# Fitting a helical minibinder to a DUF3168 protein

How do you hold a surface that is partly greasy and partly polar? Our site, on a DUF3168 domain-containing protein from Glutamicibacter, is a helix bearing isoleucines, glutamines and hydroxyl groups, flanked by proline-containing loops. A binder has to cover the hydrocarbon without stranding polar groups that would otherwise bond to water.

Here is the target: MSNHTDFLALLAALPSRAPIHKGTVPANPTFPYVLVSQVVPYASERSLNRTVHARTSRWLLTIAGLNDTSVAIIAQQCQQVLEGARINGQRLEEIPNRLGIEPDLDVTLTNGAHPMFTKQEWHVAN

And here is our starting binder, 76 residues in three helices: HLSPEFIALFQDYTQTMGQYIRAQNDDDGDDDDIAALEERLQELGERLMPYFEEAERQGISSAELIKEARAAAYAN

Computed backbone of the complex, before any changes:
Amino acid sequence: MSNHTDFLALLAALPSRAPIHKGTVPANPTFPYVLVSQVVPYASERSLNRTVHARTSRWLLTIAGLNDTSVAIIAQQCQQVLEGARINGQRLEEIPNRLGIEPDLDVTLTNGAHPMFTKQEWHVAN
Amino acid sequence: HLSPEFIALFQDYTQTMGQYIRAQNDDDGDDDDIAALEERLQELGERLMPYFEEAERQGISSAELIKEARAAAYAN
Repeated sequence: MSNHTDFLALLAALPSRAPIHKGTVPANPTFPYVLVSQVVPYASERSLNRTVHARTSRWLLTIAGLNDTSVAIIAQQCQQVLEGARINGQRLEEIPNRLGIEPDLDVTLTNGAHPMFTKQEWHVAN
Repeated sequence: HLSPEFIALFQDYTQTMGQYIRAQNDDDGDDDDIAALEERLQELGERLMPYFEEAERQGISSAELIKEARAAAYAN
């Protein structure tokens, strides 16, 4: 019973069908895409909850595209398919962040420019 | 801001982006078609930019503007 598998199934429903990458991005990805990373919980916060943390409960999305507009639209699509969805009867909620859309300086396209990206975090309440 | 022109541009961009993604993933994709779609996305993006910039001046983030445009498009 994997929350991660259920989460990925929700992302497969993105209207644009942008490729979903899991954990790592291929060397020469097509744009746009969504990268999904699992967030490893720290034990100190989990011990106060007394919950056995056998299930993934938090995800980081990296949404990348060739320009600001594609990133913004794919990010909105992620919100469309994920907001209010349920995994194992638990409701997904976005964790707000303040990251805007920024250039990915680690990647240089053939024309010398950088792709743009943003991040979203999602969780299910325990 | 949700003018009719902005909503039409937003819908055009979203549809064109879907075509672009599909063309890039299709073995039958034509490089000339992919390049034309990319050019169209650049043009539509440039036309959308003033709307995003005006919203920012008014304190409306791009994410909020897109959420509102999605809601308006869904209502149609």

Every structure and outcome we discuss is computed rather than measured. Mutations are always in the binder, and we compare each variant with the parent sequence, the best design up to that point.

## 1. M17V and I21S

We begin on helix 1, where M17 lies against the target's S70, I73 and I74, and I21 against its S16, A18 and P32. The variant's predicted grip is looser than before, so we keep the parent. No reliable bound pose emerges. Both replacements are smaller and probably leave hydrophobic surface uncovered, but we cannot apportion the blame.

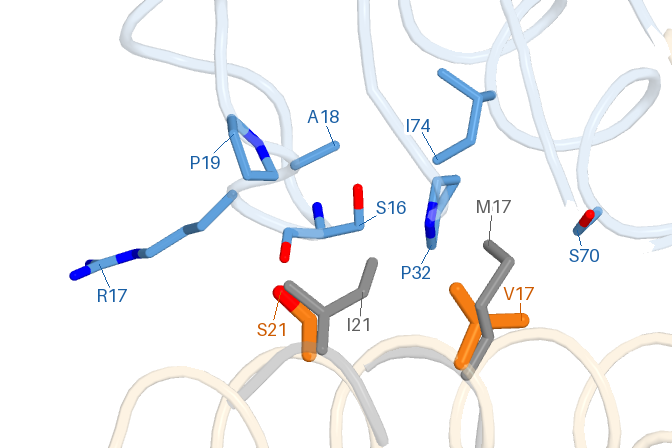
M17V and I21S laid onto the parent's pose near target S16, A18, P32, S70 and I74, with old side chains gray, new ones orange and target residues blue. These views use one predicted model apiece and draw its polar contacts as dashes; the text counts only contacts that most of the models share.

## 2. T14A and R70M

T14, on helix 1, grazes target I73 and Q77, while R70, on helix 3, rests against target Q80. Predicted affinity is essentially unaltered, and the parent stays. A14 makes no lasting contact, M70 settles against target I73, Q76 and Q77, and binder I66 loses touch with target Q76. The gains and losses may simply cancel.

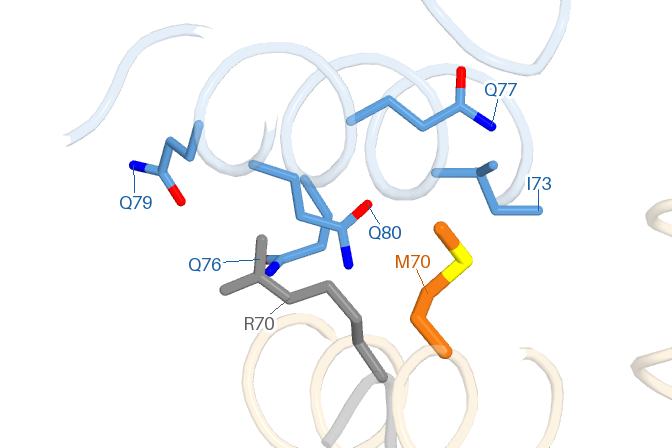
R70M with target I73, Q76, Q77 and Q80.

## 3. Q24A and I66L

Q24, on helix 1, hydrogen-bonds to the backbone of target F31, and I66, on helix 3, contacts target A72 and Q76. Should we adopt these mutations, we expect a weaker hold, so we don't. The pose becomes uncertain. Alanine cannot make that side-chain hydrogen bond, and leucine branches differently from isoleucine; either could matter.

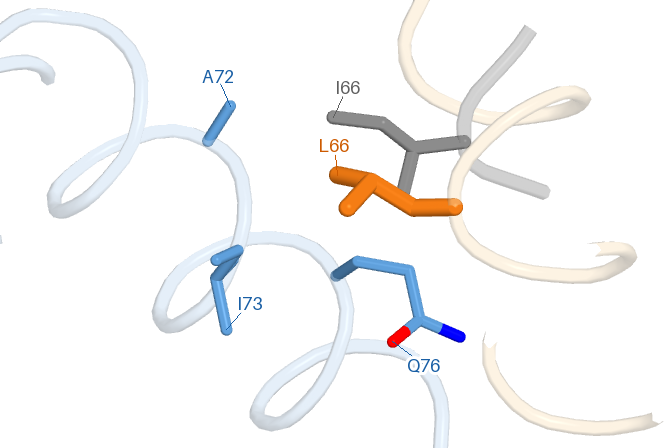
I66L with target A72, I73 and Q76.

## 4. K67Y

K67, on helix 3, has no persistent contact with the target. The variant's predicted affinity decreases, and we leave it behind. There is no dependable pose, and no lost contact to account for the drop.

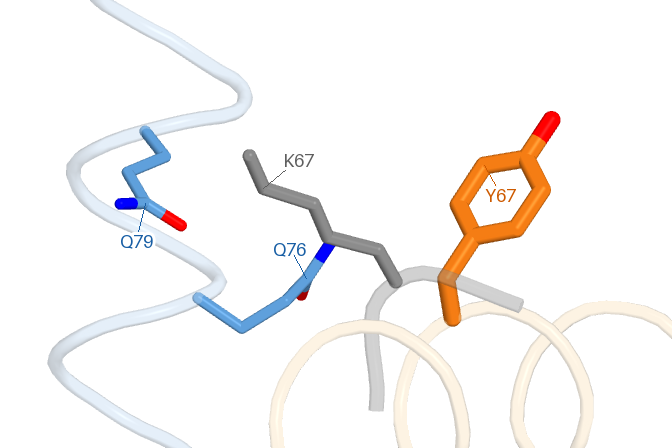
K67Y with target Q76 and Q79.

## 5. N25E

N25, on helix 1, brushes the target's loop residues R17, P19 and T30. The modelled grip is tighter, and this variant becomes the parent. E25 keeps only a glancing contact with target R17. A negative charge near that arginine is plausibly favorable, although we see no salt bridge.

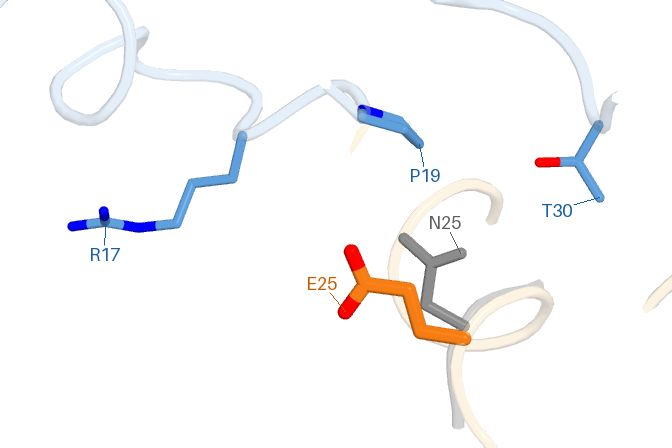
N25E with target R17, P19 and T30.

## 6. G45L and R70K

G45, on helix 2, just reaches target T69, and R70 in this parent hydrogen-bonds to target Q76. Predicted affinity is severely compromised, so neither mutation stays. We get no trustworthy pose. Leucine may crowd a space that glycine leaves open, or lysine may fail to reproduce arginine's bonding geometry.

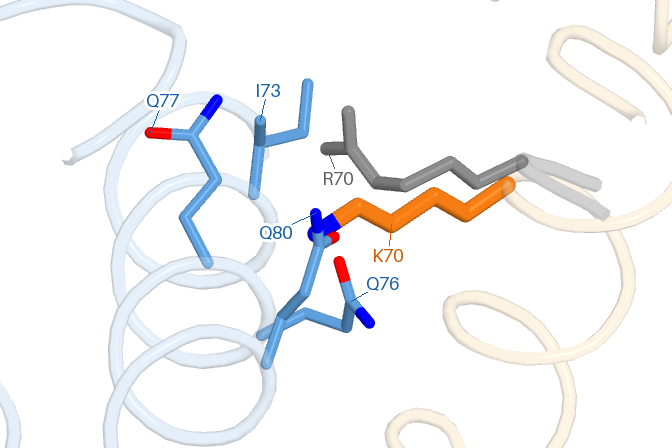
R70K laid onto the parent's pose, with target I73, Q76, Q77 and Q80.

## 7. I21A and A63T

I21 sits against target S16, A18 and P32, while A63, on helix 3, skims target Q76 and Q79. Adopt this pair, and the target is predicted to be held far more weakly; the parent stands. The pose is again unresolved. Alanine probably underfills the loop patch, though threonine, a poor helix former, could contribute.

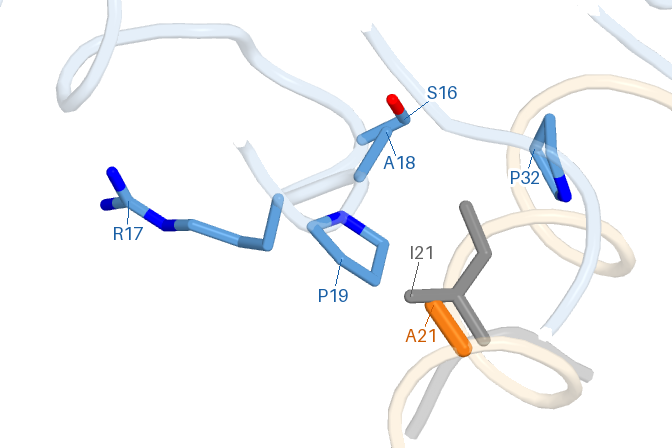
I21A with target S16, A18, P19 and P32.

## 8. R22E and Q24E

R22, on helix 1, has no regular partner. Q24 leans on target T30 and bonds to the backbone of target F31. Computed affinity decreases sharply, and we discard the pair. No convincing pose appears. Glutamate has glutamine's shape but lacks its hydrogen-bond donor, which makes Q24E a suspect, though we have not isolated it.

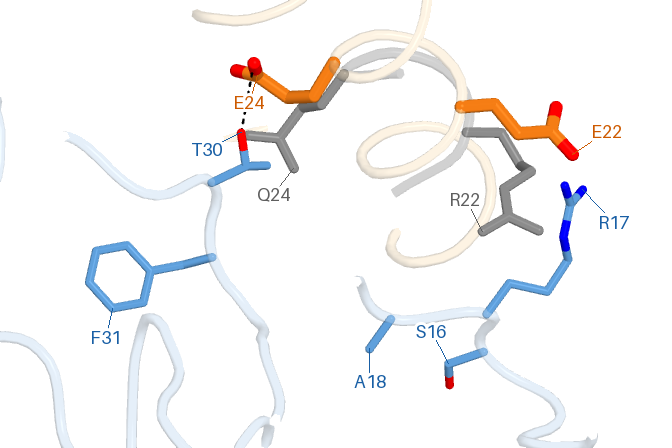
Q24E and R22E with target R17, T30 and F31.

## 9. I21T and L48Q

I21 covers target S16, A18 and P32, and L48, on helix 2, lightly touches target T69. The predicted grip is much looser, so we keep the parent. The binder cannot be placed with confidence. Both mutations make a hydrophobic position polar, which might undermine the loop contact or the binder's own packing.

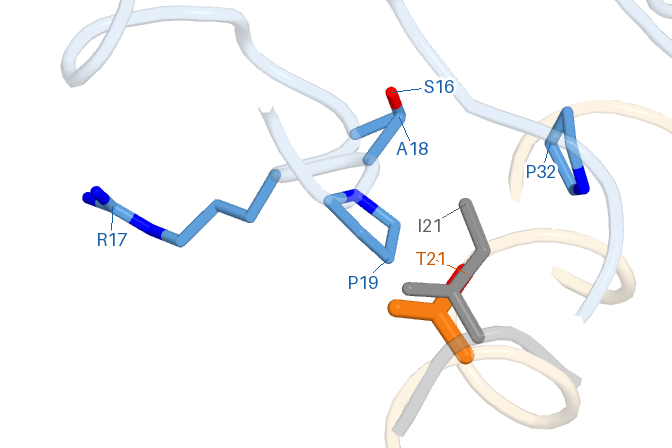
I21T laid onto the parent's pose, with target S16, A18 and P32.

## 10. A23L and A63N

A23, on helix 1, makes no sustained target contact, and A63 only grazes target Q76 and Q79. Predicted affinity is improved, and both mutations join the parent. L23 stays clear of the target, while N63 rests on target Q76 and hydrogen-bonds to target Q79. Amides pair well because each can donate and accept, so N63 is the likelier explanation, although L23 may help indirectly.

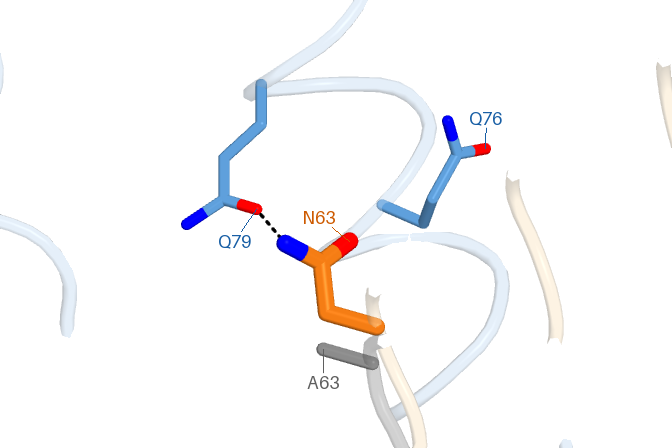
A63N with target Q76 and Q79.

## 11. G18L

G18, on helix 1, has no stable contact with the target. With leucine there, we expect the target to be held more weakly, and glycine stays. L18 does gain a contact, with target S16. Perhaps covering a polar serine with hydrocarbon costs more than it returns.

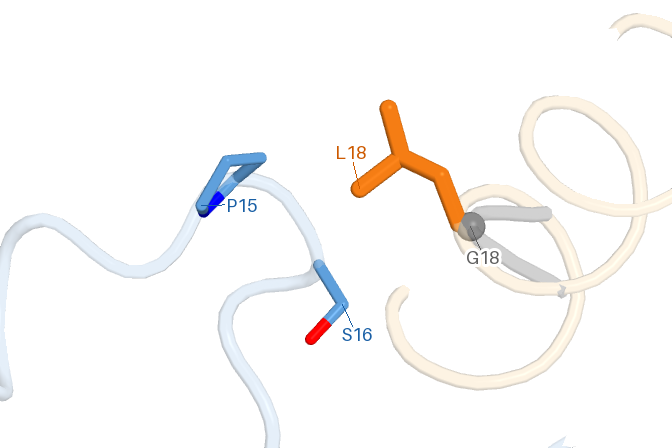
G18L with target P15 and S16.

## 12. F6Y

F6, early in helix 1, does not engage the target. The variant's predicted affinity falls steeply, so we drop it. No reliable pose remains. Target contacts don't explain this; the added hydroxyl may disturb packing within the binder.

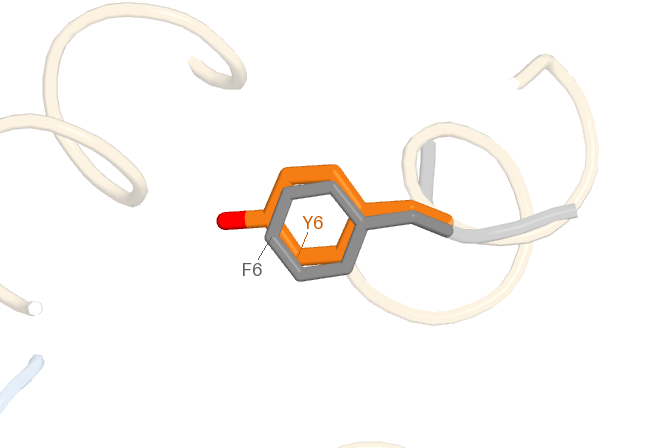
F6Y, with no target residue close enough to draw.

## 13. I66L and K67Q

I66 now lies against target A72, I73 and Q76, and K67 just brushes that same Q76. The modelled grip is far looser, and the parent is retained. Yet L66 and Q67 keep the same partners, so the contacts leave this unexplained. Both variants containing I66L have fared poorly, hinting that side-chain shape matters, but each carries another mutation.

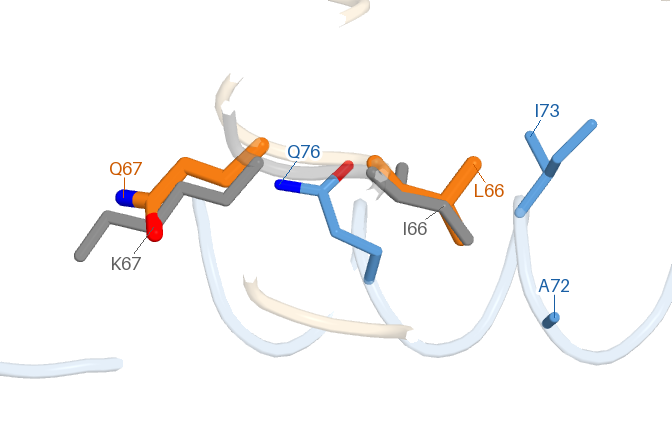
I66L and K67Q with target A72, I73 and Q76.

## 14. L65S

L65, on helix 3, makes no lasting target contact. Predicted affinity is compromised, so leucine stays. S65 is no more involved with the target. We might infer a structural cost, since serine is smaller and less suited to a helix.

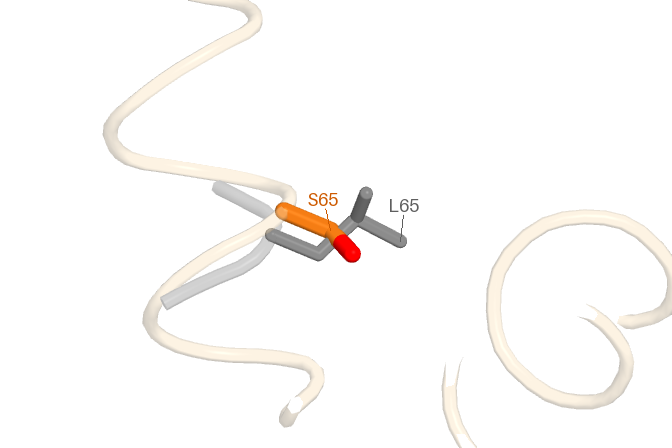
L65S, with no target residue close enough to draw.

## 15. Q24R and F52L

Q24 contacts target T30 and bonds to the backbone of target F31; F52, on helix 2, skims target T69. Should we adopt both, the predicted hold is much weaker, so we take neither.

L52 still skims target T69 and R24 still meets target T30, but the bond to F31 is gone. Binder Y13 also loses its bond to the backbone of target S70, and binder E38 its contact with target L66. In exchange, binder M17 reaches target P32 and binder E25 bonds to target T30. The interface seems to shift, and its new contacts apparently fail to compensate.

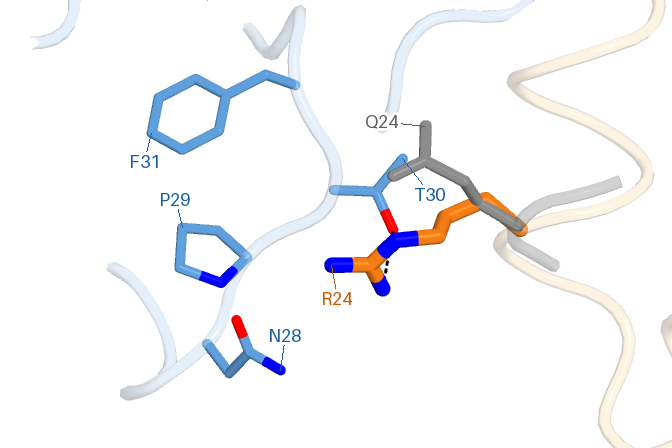
Q24R with target N28, P29, T30 and F31.

## 16. Q11K and M49K

Q11, on helix 1, has no steady partner, while M49, on helix 2, presses against target D68. Predicted affinity increases, and we carry both forward. K11 stays off the target, K49 only brushes target D68, and binder T14 loses contact with target I73. Lysine may be a better electrostatic neighbor for aspartate than methionine is, but we see no salt bridge and cannot separate the mutations.

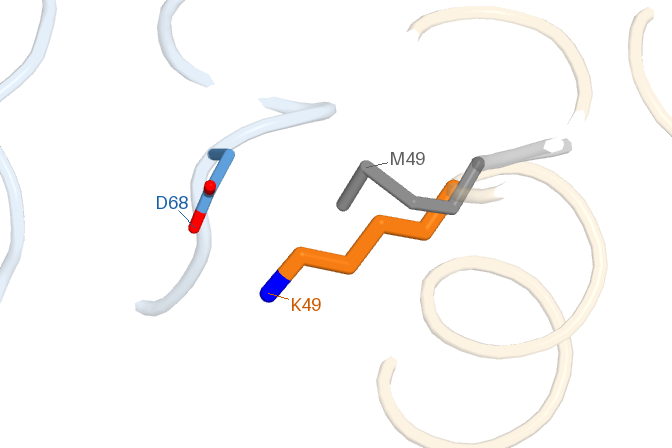
M49K with target D68.

## 17. I21Y

We return to I21 and its partners, target S16, A18 and P32, this time with no accompanying mutation. The predicted grip is far looser, and isoleucine stays. No credible pose is found. Tyrosine is probably too bulky here; taken with the smaller replacements, which all came in pairs, this suggests a patch sized for isoleucine.

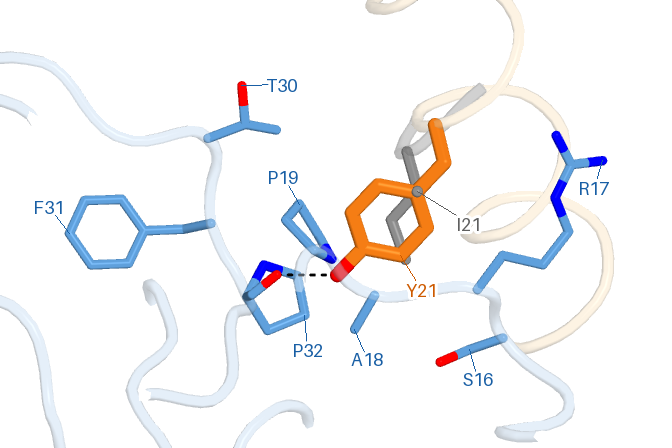
I21Y with target S16, A18, F31 and P32.

## 18. R22E and A75G

R22 in this parent grazes target R17, and A75, in the binder's tail, has no persistent contact. Predicted affinity is improved, giving us a new parent. Neither replacement touches the target consistently. Removing a positive charge near target R17 may relieve repulsion, though A75G could also contribute. R22E is evidently tolerable in this setting, which strengthens our suspicion of Q24E in variant 8.

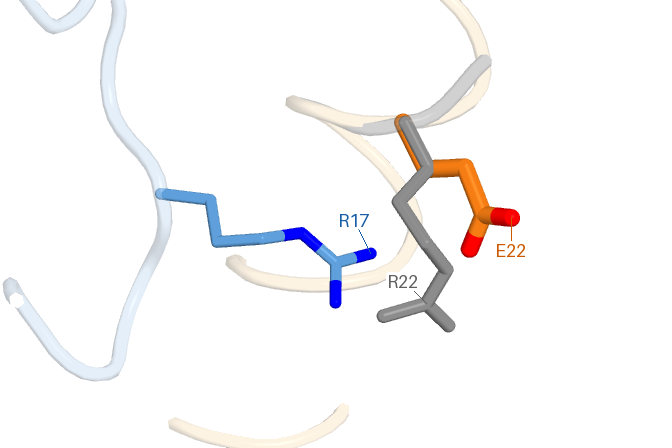
R22E with target R17.

## 19. N63A and R70W

N63 hydrogen-bonds to target Q79, while R70 bonds to target Q76 and Q80 and lies along the latter. With these mutations, we expect the target to be held more weakly, and the parent stands. A63 merely skims target Q76 and Q79, and W70 contacts target P15 instead of the glutamines. Losing the hydrogen bonds at both positions is the likely cost.

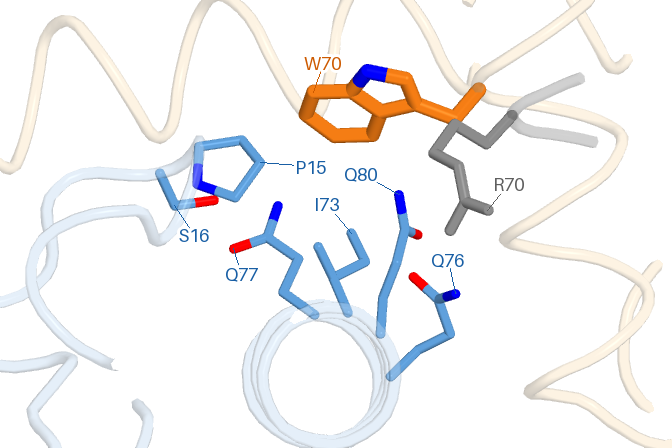
R70W with target P15, Q76 and Q80.

## What this target asks for

Our best design is variant 18, carrying Q11K, R22E, A23L, N25E, M49K, A63N and A75G. Its modelled interface is confident, and it is predicted to bind far better than the starting design.

Here is its sequence: HLSPEFIALFKDYTQTMGQYIELQEDDDGDDDDIAALEERLQELGERLKPYFEEAERQGISSNELIKEARAAAYGN

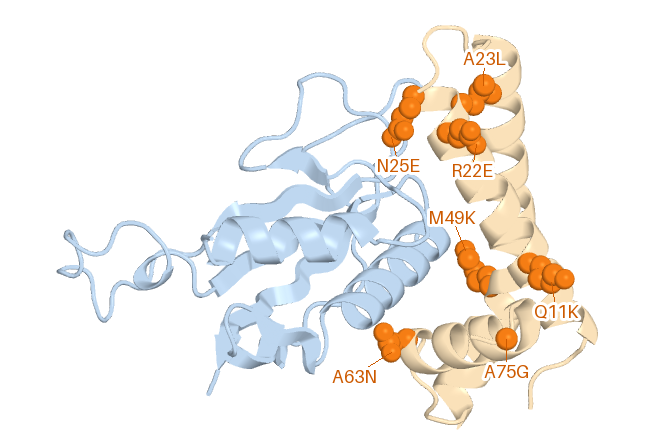
The final complex, with the target pale blue, the binder pale orange and side chains that differ from the start as orange spheres.

The predictions favor keeping a hydrophobic center. Binder F10, Y13, M17 and I66 gather around target I73, with Y13 also hydrogen-bonding to target N67 and S70. Binder Y20 and E38 lie against target L66. At the target's loops, the preference is for isoleucine at binder position 21, against S16, A18 and P32, and apparently for glutamine at 24, bonding to the backbone of F31.

Along the target's glutamines, the predictions favor hydrogen-bonding partners: binder N63 for Q79, and binder R70 for Q76 and Q80, although methionine at 70 is tolerated in one paired variant. At the rim they lean toward complementary charge, with glutamates at binder positions 22 and 25 near target R17 and lysine at 49 near target D68. Of these, only N25E is tested alone.

They disfavor resizing binder I21, replacing Q24, adding bulk at G18 or K67, and possibly swapping I66 for leucine. They also favor leaving binder F6 and L65 intact, a reminder that residues with no steady target contact can still matter.